# Mutating a nanobody against an HNH nuclease domain-containing protein

The surface covered by this nanobody was a helical patch of hydrophobic and basic side chains on an HNH nuclease domain-containing protein from Actinomycetota. All structures and outcomes below were computed, and none has been tested experimentally.

Target sequence: MFTKPLRELTLTEALTPTPGRLACLRPAALMGGQFLPGAIACRAAVGATITRIVHPGQAPPEPRYRPSKKLADFVRCRDMTCRFPGCKVPATNCDVDHTIPWPYGPTAASNLKCLCRRHHLLKTFWGGESGWRERQLDDGTIVWTAPDGRTHATTPGSRLLFPELSEPTAKVVTAETPVSHTAGLTVPRRKRTRAEDRARRIQSERESNDPWN

Starting nanobody: QVQLQESGGGLVQAGGSLRLSCAASGGTFRFLVMGWFRQAPGKEREFVAASFSDGDSTYYADSVRGRFTISRDNAKNTVYLEMNSLKPEDTAVYYCAALRSLGYTGPGLDYEYFWGQGTQVTVSS

Predicted structure:
Amino acid sequence: MFTKPLRELTLTEALTPTPGRLACLRPAALMGGQFLPGAIACRAAVGATITRIVHPGQAPPEPRYRPSKKLADFVRCRDMTCRFPGCKVPATNCDVDHTIPWPYGPTAASNLKCLCRRHHLLKTFWGGESGWRERQLDDGTIVWTAPDGRTHATTPGSRLLFPELSEPTAKVVTAETPVSHTAGLTVPRRKRTRAEDRARRIQSERESNDPWN
Amino acid sequence: QVQLQESGGGLVQAGGSLRLSCAASGGTFRFLVMGWFRQAPGKEREFVAASFSDGDSTYYADSVRGRFTISRDNAKNTVYLEMNSLKPEDTAVYYCAALRSLGYTGPGLDYEYFWGQGTQVTVSS
């Protein structure tokens, strides 16, 4: 899969058909869910940086809020678009969102999805029991529950042409708050943790480049 | 430091109108979202309306769509809720809420939520 805008691609190999070449036989997918014929995709790949997408398999969670480039690239290629029902915003224009919030939810492929800024804000602002809620499965399926209680399942945008990107990843293990000895009680959710306080800085830089700001 | 202050609540007859205001103070930053929630006695807090910072995106709960209009004045850091065709079911404490980006304090997308104190709206039949 290519990780750059098509217009910035440079040919690493000739785009004219050559006997025995298989790269130009497969369609390509754009980050938006559109498809290109393989010959056009190969021509557009001229001068591209080619990044191999690595399926994380059963890899353990990453130890910080921000996913590594490899993990973020996998999530964007798996999802291809914003994962809110019916949204077609390309994954390149999306945030990589924790389904279960950090640090309770891990930085792992089974807990990360693409949301465009609008739907990320909508879920954050209008969430909870009376709002939009989502549940993520290990294969990247997202089950959304709308405020009226109706559910909407979405599958990863790559599933049709690249089903290997939807192969299950490691199951989510949630972090517990530091424990009290009072077994069976729910510890009140903190407004923010120290990790969340440290996580705040990068968001301002992203927002200065966001047309919504 | 950030404070949200609601005003404009009160008692109104069914079918009447009311305008709520919520002013934010304590900084010169922009809120990404400003909006309204409400809580009737014995019920959970519910979403009413939201206005996103792009100035064009607004969202409404189905129960108020077409009757309520949200607007905001970014120069004053103020959000308004025009409530028309009020029903007894609209009786609740109305809370202003705002969402801002947290600055350069860490990696990733992080938001800070602010709540006002609430203003009572009572719609008599």

Residues are numbered sequentially along each chain, without an antibody numbering scheme. At the start, the binder's Val33, Phe37, Phe47, Ala50, Ala97, Leu99 and Tyr113 surrounded the target's Phe125, while its three binding loops, CDR1 to CDR3, covered the adjoining helix. Every mutation was made in the binder, and each design was built on and compared with the best so far, called the reference.

## Serine 53 to glutamate, leucine 109 to glutamate

Ser53 in CDR2 had no steady contact, and Leu109 in CDR3 grazed the target's Asp95, Arg117 and His120. Together the mutations were predicted to improve binding, and this design became the reference.

Glu53 found no steady partner, and Glu109 only brushed the target's Tyr65 and His120. However, the pose shifted, bringing the binder's Leu102 against the target's Ala199 and its Trp115 against the target's Pro188. Added negative charge may suit this arginine-rich surface, though neither glutamate formed a salt bridge.

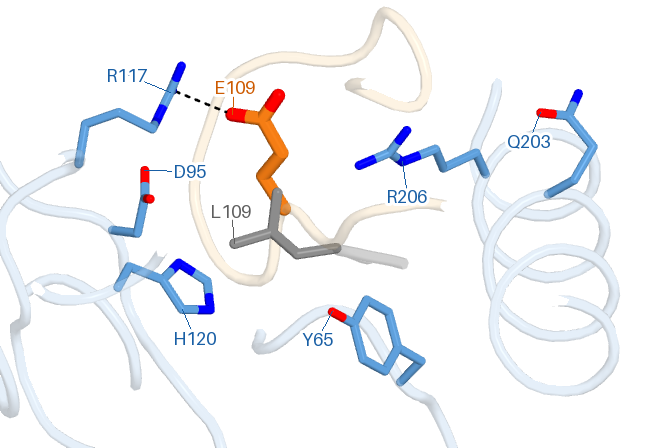
Leucine 109 to glutamate near the target's Tyr65, Arg117 and His120, with the old side chain gray, the new one orange and target residues blue. The close-ups each come from a single predicted structure, whose polar contacts are dashed; the discussion ignores those that don't recur across predictions.

## Alanine 50 to leucine, proline 107 to glycine

Ala50 in CDR2 packed against the target's Phe125, and Pro107 in CDR3 against its Pro67 and Val96. Predicted binding was essentially unchanged, so the reference stood.

Leu50 still met Phe125, while Gly107 merely skimmed the target's Tyr65. In the shifted pose, the binder's Leu102 and Tyr113 lost their packing on the target's Ala199 and Thr124, respectively. These contacts were either of modest value or offset by the larger leucine.

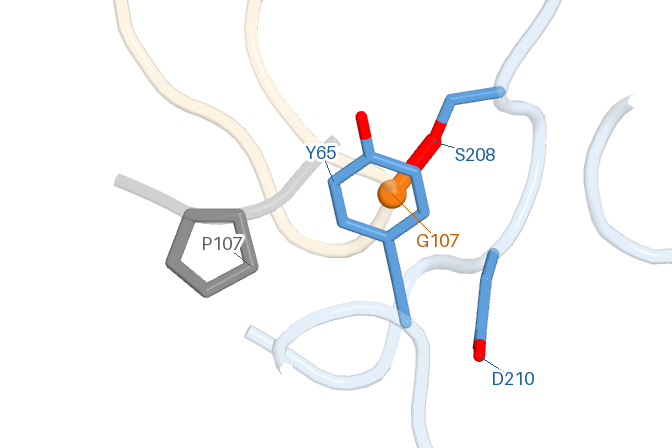
Proline 107 to glycine, with the target's Tyr65, Ser208 and Asp210.

## Leucine 32 to tyrosine, glycine 35 to glutamate, serine 57 to glycine

In CDR1, Leu32 lay against the target's Leu121 and Gly35 lightly touched its Phe125. Ser57 in CDR2 hydrogen-bonded to the target's Arg118. Predicted affinity decreased sharply, and the design was dropped.

No reliable complex emerged. A charged side chain beside Phe125 could be costly to bury, but the bulkier tyrosine or the loss of the serine hydroxyl could also have contributed.

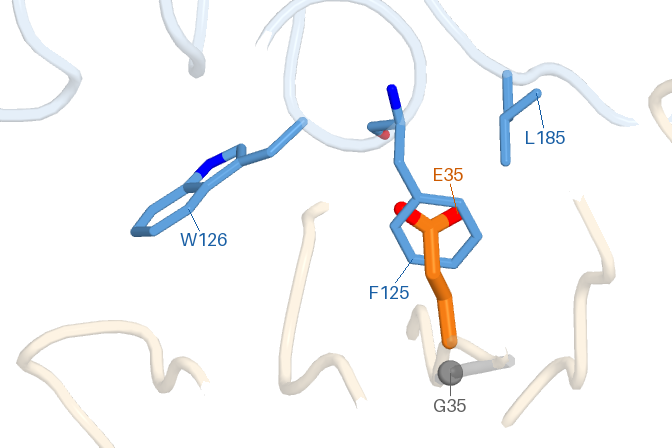
Glycine 35 to glutamate, with the target's Phe125, Trp126 and Leu185.

## Leucine 99 to glycine

Leu99 in CDR3 packed against the target's Thr124 and Phe125. This mutation was predicted to impair binding severely and was not kept.

The binder adopted a different pose, with Gly99 scarcely reaching either residue. Because the mutation stood alone, it showed that Leu99 mattered, probably by forming one wall of the hydrophobic pocket around Phe125.

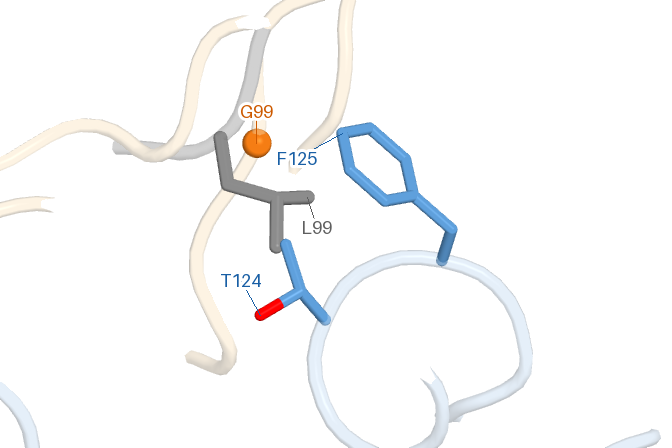
Leucine 99 to glycine, with the target's Thr124 and Phe125.

## Alanine 50 to serine, alanine 97 to leucine, tyrosine 113 to leucine

Both alanines contacted the target's Phe125. Tyr113 in CDR3 hydrogen-bonded to the backbone of the target's Thr124 and packed against that residue and Leu185. Predicted binding was greatly reduced, leaving the reference in place.

The binder's position was uncertain. Serine added polarity to the pocket, Leu97 may have crowded it, and Leu113 had no hydroxyl to offer; their effects could not be separated.

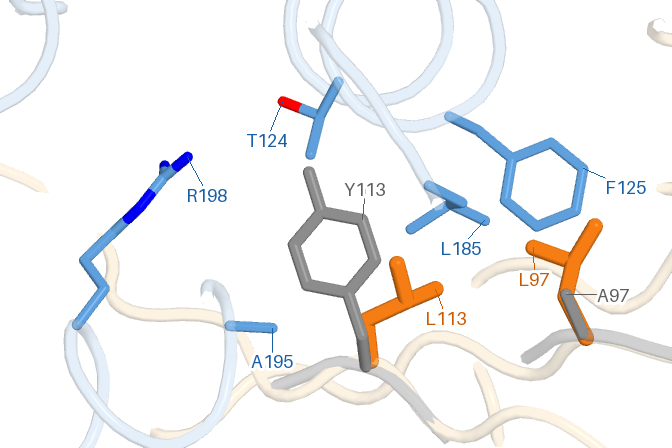
Tyrosine 113 to leucine and alanine 97 to leucine, with the target's Thr124, Phe125 and Leu185.

## Leucine 32 to phenylalanine, proline 107 to glutamate

Leu32 rested on the target's Leu121, and Pro107 on its Pro67 and Val96. The pair made little difference to predicted binding and was not carried forward.

Phe32 preserved the Leu121 contact, whereas Glu107 grazed the target's Tyr65 and Trp102. The pose shifted, costing some packing by the binder's Val33, Tyr59 and Leu102 and placing its Asp62 near the target's similarly charged Asp148. Proline again appeared dispensable at position 107.

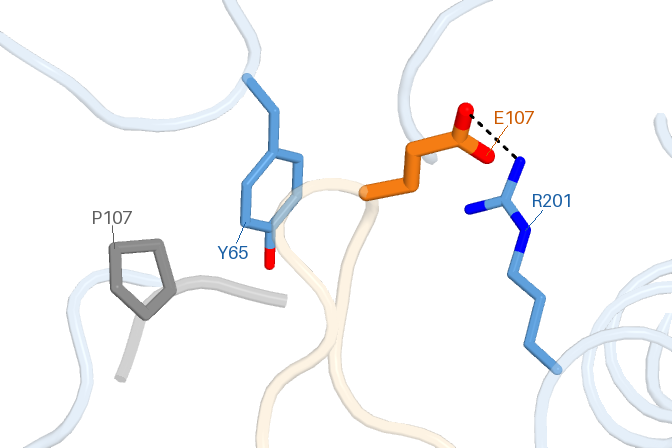
Proline 107 to glutamate, with the target's Tyr65 and Arg201.

## Phenylalanine 52 to leucine, proline 107 to arginine, tyrosine 113 to glutamine

Phe52 in CDR2 covered the target's Arg118, Leu121 and Leu122. Pro107 met the target's Pro67 and Val96, and Tyr113 its Thr124 and Leu185. Predicted affinity fell steeply, and the reference was retained.

No pose could be trusted. Two aromatic contacts had been altered at once, a plausible cause, although no single mutation could be blamed.

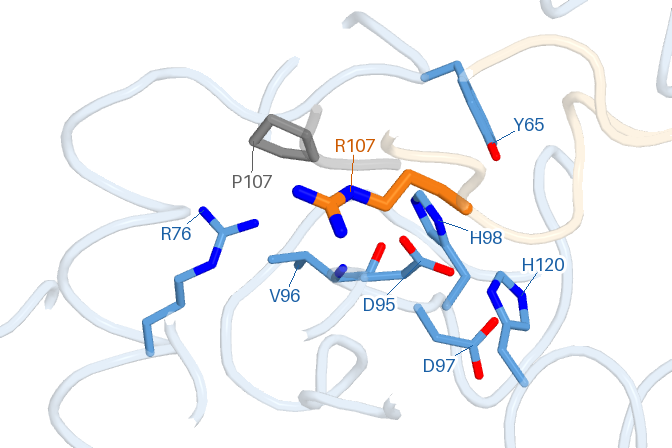
Proline 107 to arginine, with the target's Tyr65, Asp95, Val96 and Asp97.

## Phenylalanine 52 to aspartate, leucine 102 to serine, tyrosine 104 to tryptophan

Phe52 sat on the target's Arg118, Leu121 and Leu122, while Leu102 and Tyr104 in CDR3 contacted the target's Ala199 and Arg206, respectively. The combination was predicted to impair binding badly and was discarded.

The complex was poorly defined. Aspartate would put a charge against two leucines, which may outweigh any attraction to Arg118, but the CDR3 mutations remained possible causes.

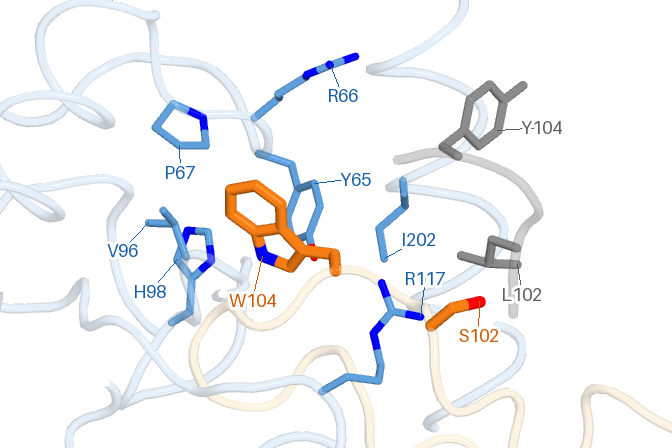
Tyrosine 104 to tryptophan and leucine 102 to serine, with the target's Tyr65, Arg117 and Ile202.

## Leucine 99 to alanine, tyrosine 113 to leucine

Both residues packed on the target's Thr124, with Leu99 also reaching its Phe125 and Tyr113 bonding to the Thr124 backbone. Predicted binding was much reduced, so neither mutation was kept.

The binder found no dependable position. Alanine, like glycine, probably left the pocket underfilled, and losing the tyrosine may have compounded this.

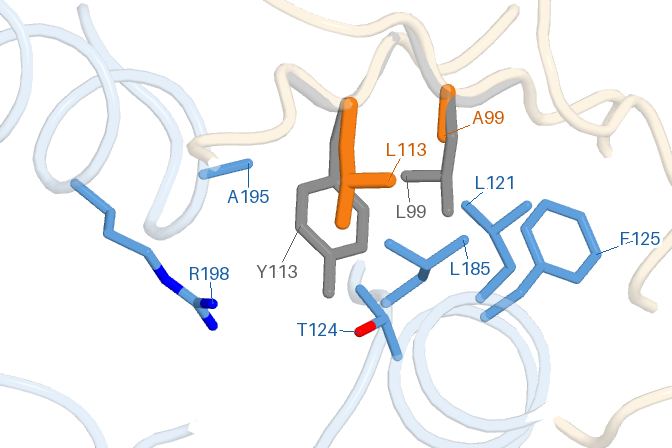
Tyrosine 113 to leucine and leucine 99 to alanine, with the target's Thr124, Phe125 and Leu185.

## Phenylalanine 52 to glycine

This mutation removed the side chain covering the target's Arg118, Leu121 and Leu122. It caused a large decrease in predicted affinity and was rejected.

No convincing complex remained. With nothing else changed, the likely explanation was lost hydrophobic cover over the two leucines, perhaps combined with a more flexible CDR2.

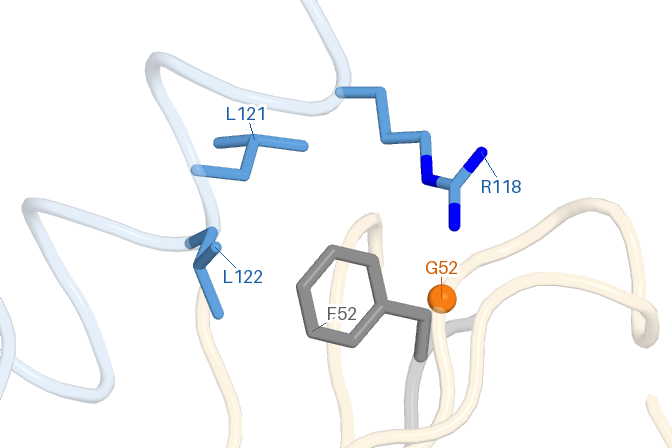
Phenylalanine 52 to glycine, with the target's Arg118, Leu121 and Leu122.

## Leucine 99 to histidine, glycine 106 to serine, glycine 108 to asparagine

In CDR3, Leu99 contacted the target's Thr124 and Phe125, Gly106 had no steady partner, and the Gly108 backbone hydrogen-bonded to the target's Tyr65 and Val96. Predicted binding was far weaker, and the reference stayed.

The pose was unresolved. Histidine is more polar than leucine and may have suited the pocket poorly, while replacing two glycines could have restricted the loop's shape.

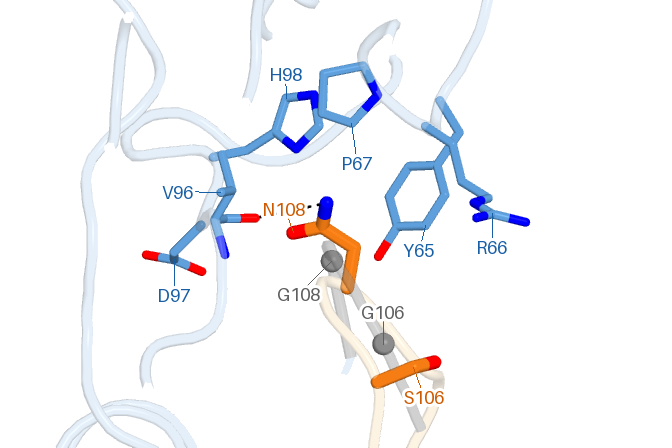
Glycine 108 to asparagine and glycine 106 to serine, with the target's Tyr65, Pro67 and Val96.

## Phenylalanine 52 to isoleucine

Here an aliphatic side chain replaced the ring lying on the target's Arg118, Leu121 and Leu122. Predicted affinity increased, making this design the reference.

Ile52 kept both leucine contacts, and in the shifted pose the binder's Ser57 packed against Arg118. The position evidently needed no ring; a compact, branched hydrophobic group may fit the helix better. The earlier leucine, although chemically similar, had come with two other mutations and so was no direct comparison.

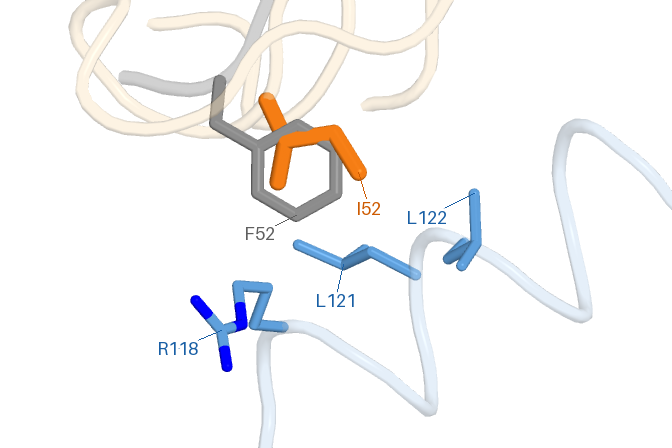
Phenylalanine 52 to isoleucine, with the target's Arg118, Leu121 and Leu122.

## Glycine 35 to asparagine, tyrosine 59 to phenylalanine, proline 107 to alanine

Gly35 bordered the target's Phe125, Tyr59 in CDR2 packed on its Leu122 and Trp126, and Pro107 on its Pro67 and Val96. These mutations were predicted to impair binding strongly and were set aside.

No credible pose was obtained. Since position 107 had tolerated other residues, crowding by Asn35 or loss of the tyrosine hydroxyl seemed likelier causes.

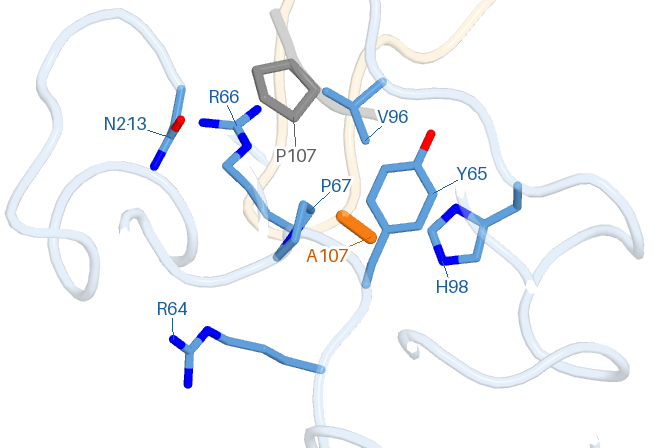
Proline 107 to alanine, with the target's Tyr65, Pro67 and Val96.

## Alanine 50 to lysine, alanine 98 to leucine, tyrosine 113 to isoleucine

Ala50 packed on the target's Phe125, which Ala98 in CDR3 only grazed, and Tyr113 now lay against the target's Thr124 and Pro188. Predicted affinity dropped heavily, and the reference was unchanged.

The binder could not be placed reliably. Position 50 had accepted leucine, so lysine's charge was more suspect than added bulk, though the other two mutations could also have disturbed packing.

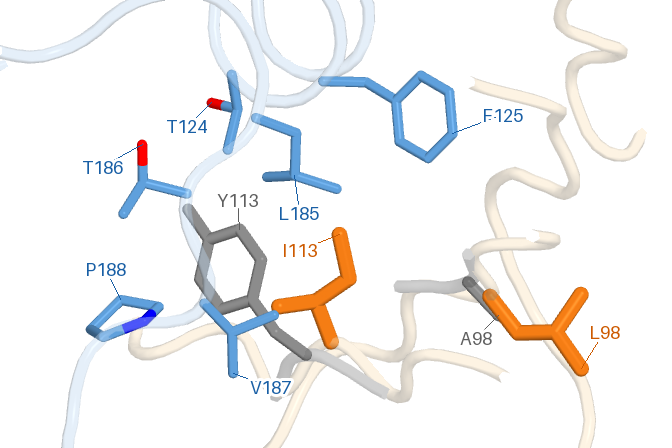
Tyrosine 113 to isoleucine and alanine 98 to leucine, with the target's Thr124, Phe125 and Pro188.

## Tyrosine 59 to arginine, proline 107 to methionine, tyrosine 111 to glutamate

Tyr59 contacted the target's Leu122 and Trp126, and Pro107 its Pro67 and Val96. Tyr111 in CDR3 hydrogen-bonded to the target's His120 and packed on that residue and Leu121. Predicted binding was severely reduced, and the design was abandoned.

The model gave no clear arrangement. Exchanging two rings for charged groups beside hydrophobic target residues was a plausible, though unisolated, cause.

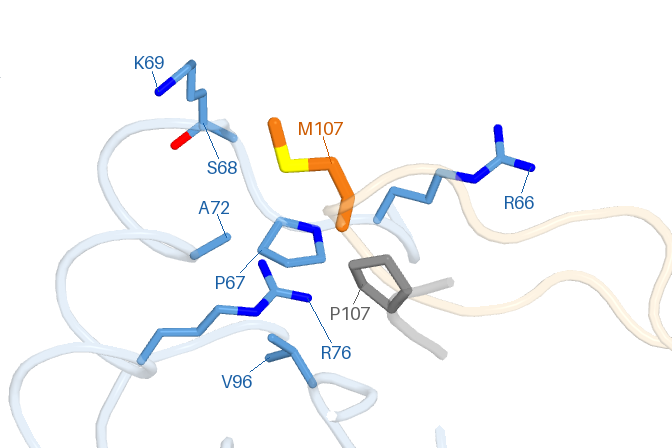
Proline 107 to methionine, with the target's Arg66, Pro67 and Val96.

## Leucine 32 to proline, serine 101 to aspartate, proline 107 to arginine

Leu32 packed on the target's Leu121, Ser101 in CDR3 lacked a steady contact, and Pro107 lay on the target's Pro67 and Val96. Predicted binding was improved, and all three mutations entered the reference.

Pro32 retained the Leu121 contact, Asp101 formed a salt bridge with the target's Arg117, and Arg107 just reached the target's Trp102. As the pose shifted, the binder's Tyr111 also hydrogen-bonded to Arg117, while its Gly108 and Glu109 lost backbone hydrogen bonds to the target. Pairing with Arg117 offered a reasonable explanation, but Asp101 was never tested alone.

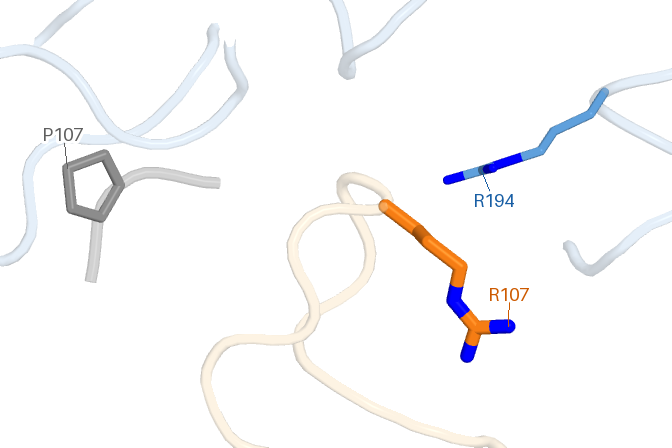
Proline 107 to arginine, with the target's Arg194.

## Glycine 35 to serine, glycine 108 to alanine, glutamate 112 to proline

Gly35 skimmed the target's Phe125, and Gly108 its Tyr65, Trp102 and Arg194. Glu112 in CDR3 had no steady contact. The mutations were predicted to impair binding greatly and were not adopted.

No well-defined complex formed in the model. The sparse contacts did not explain so large an effect; replacing glycines and introducing proline may have strained the backbone.

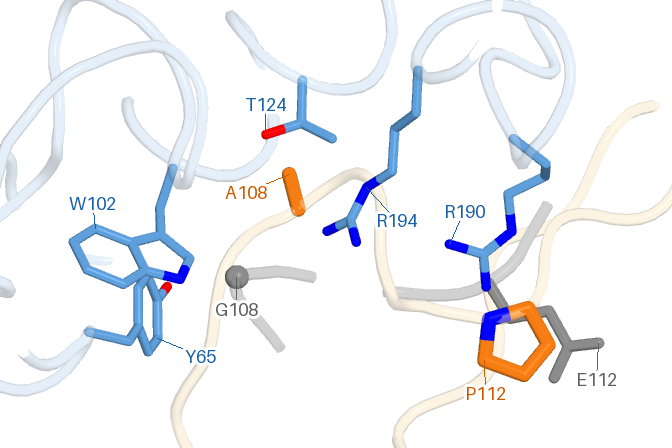
Glycine 108 to alanine and glutamate 112 to proline, with the target's Tyr65, Trp102 and Arg194.

## What the predictions favor for this target

The best design carried Pro32, Ile52, Glu53, Asp101, Arg107 and Glu109. It had a confidently modelled interface and far better predicted binding than the starting nanobody.

Final nanobody: QVQLQESGGGLVQAGGSLRLSCAASGGTFRFPVMGWFRQAPGKEREFVAASIEDGDSTYYADSVRGRFTISRDNAKNTVYLEMNSLKPEDTAVYYCAALRDLGYTGRGEDYEYFWGQGTQVTVSS

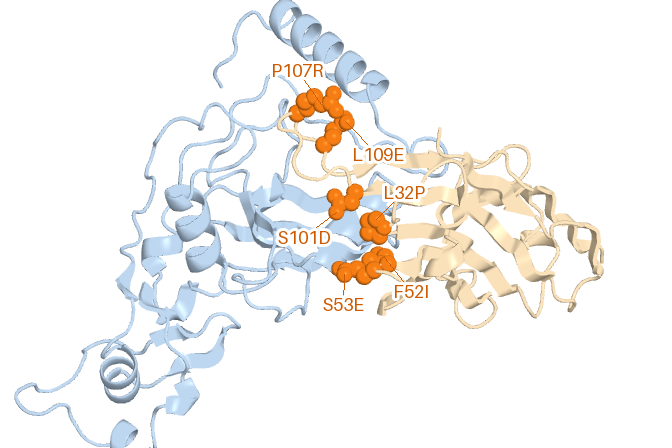
The final complex, with the target pale blue, the binder pale orange and side chains differing from the start as orange spheres.

The predictions favored a hydrophobic pocket around the target's Phe125, built from the binder's Val33, Phe37, Phe47, Ala50, Ala97 and Leu99. Over the target's Leu121 and Leu122, they favored a hydrophobic side chain at binder position 52, with isoleucine preferred to phenylalanine. Single mutations supported positions 52 and 99 most directly.

Evidence elsewhere came from combinations. It favored aspartate at binder position 101 opposite the target's Arg117, and keeping the binder's tyrosines: Tyr59 on the target's Leu122, Tyr111 on its Arg117, Leu121 and Thr124, and Tyr113 on its Thr124 backbone and Pro188. Binder position 32 accepted several nonpolar residues, and position 107 was more permissive still.

The predictions argued against shrinking Leu99, stripping the side chain from position 52, or placing polar or charged groups beside the target's Phe125. More tentatively, they favored leaving the binder's Gly35 and Gly108 intact, since every design that replaced either had much weaker predicted binding.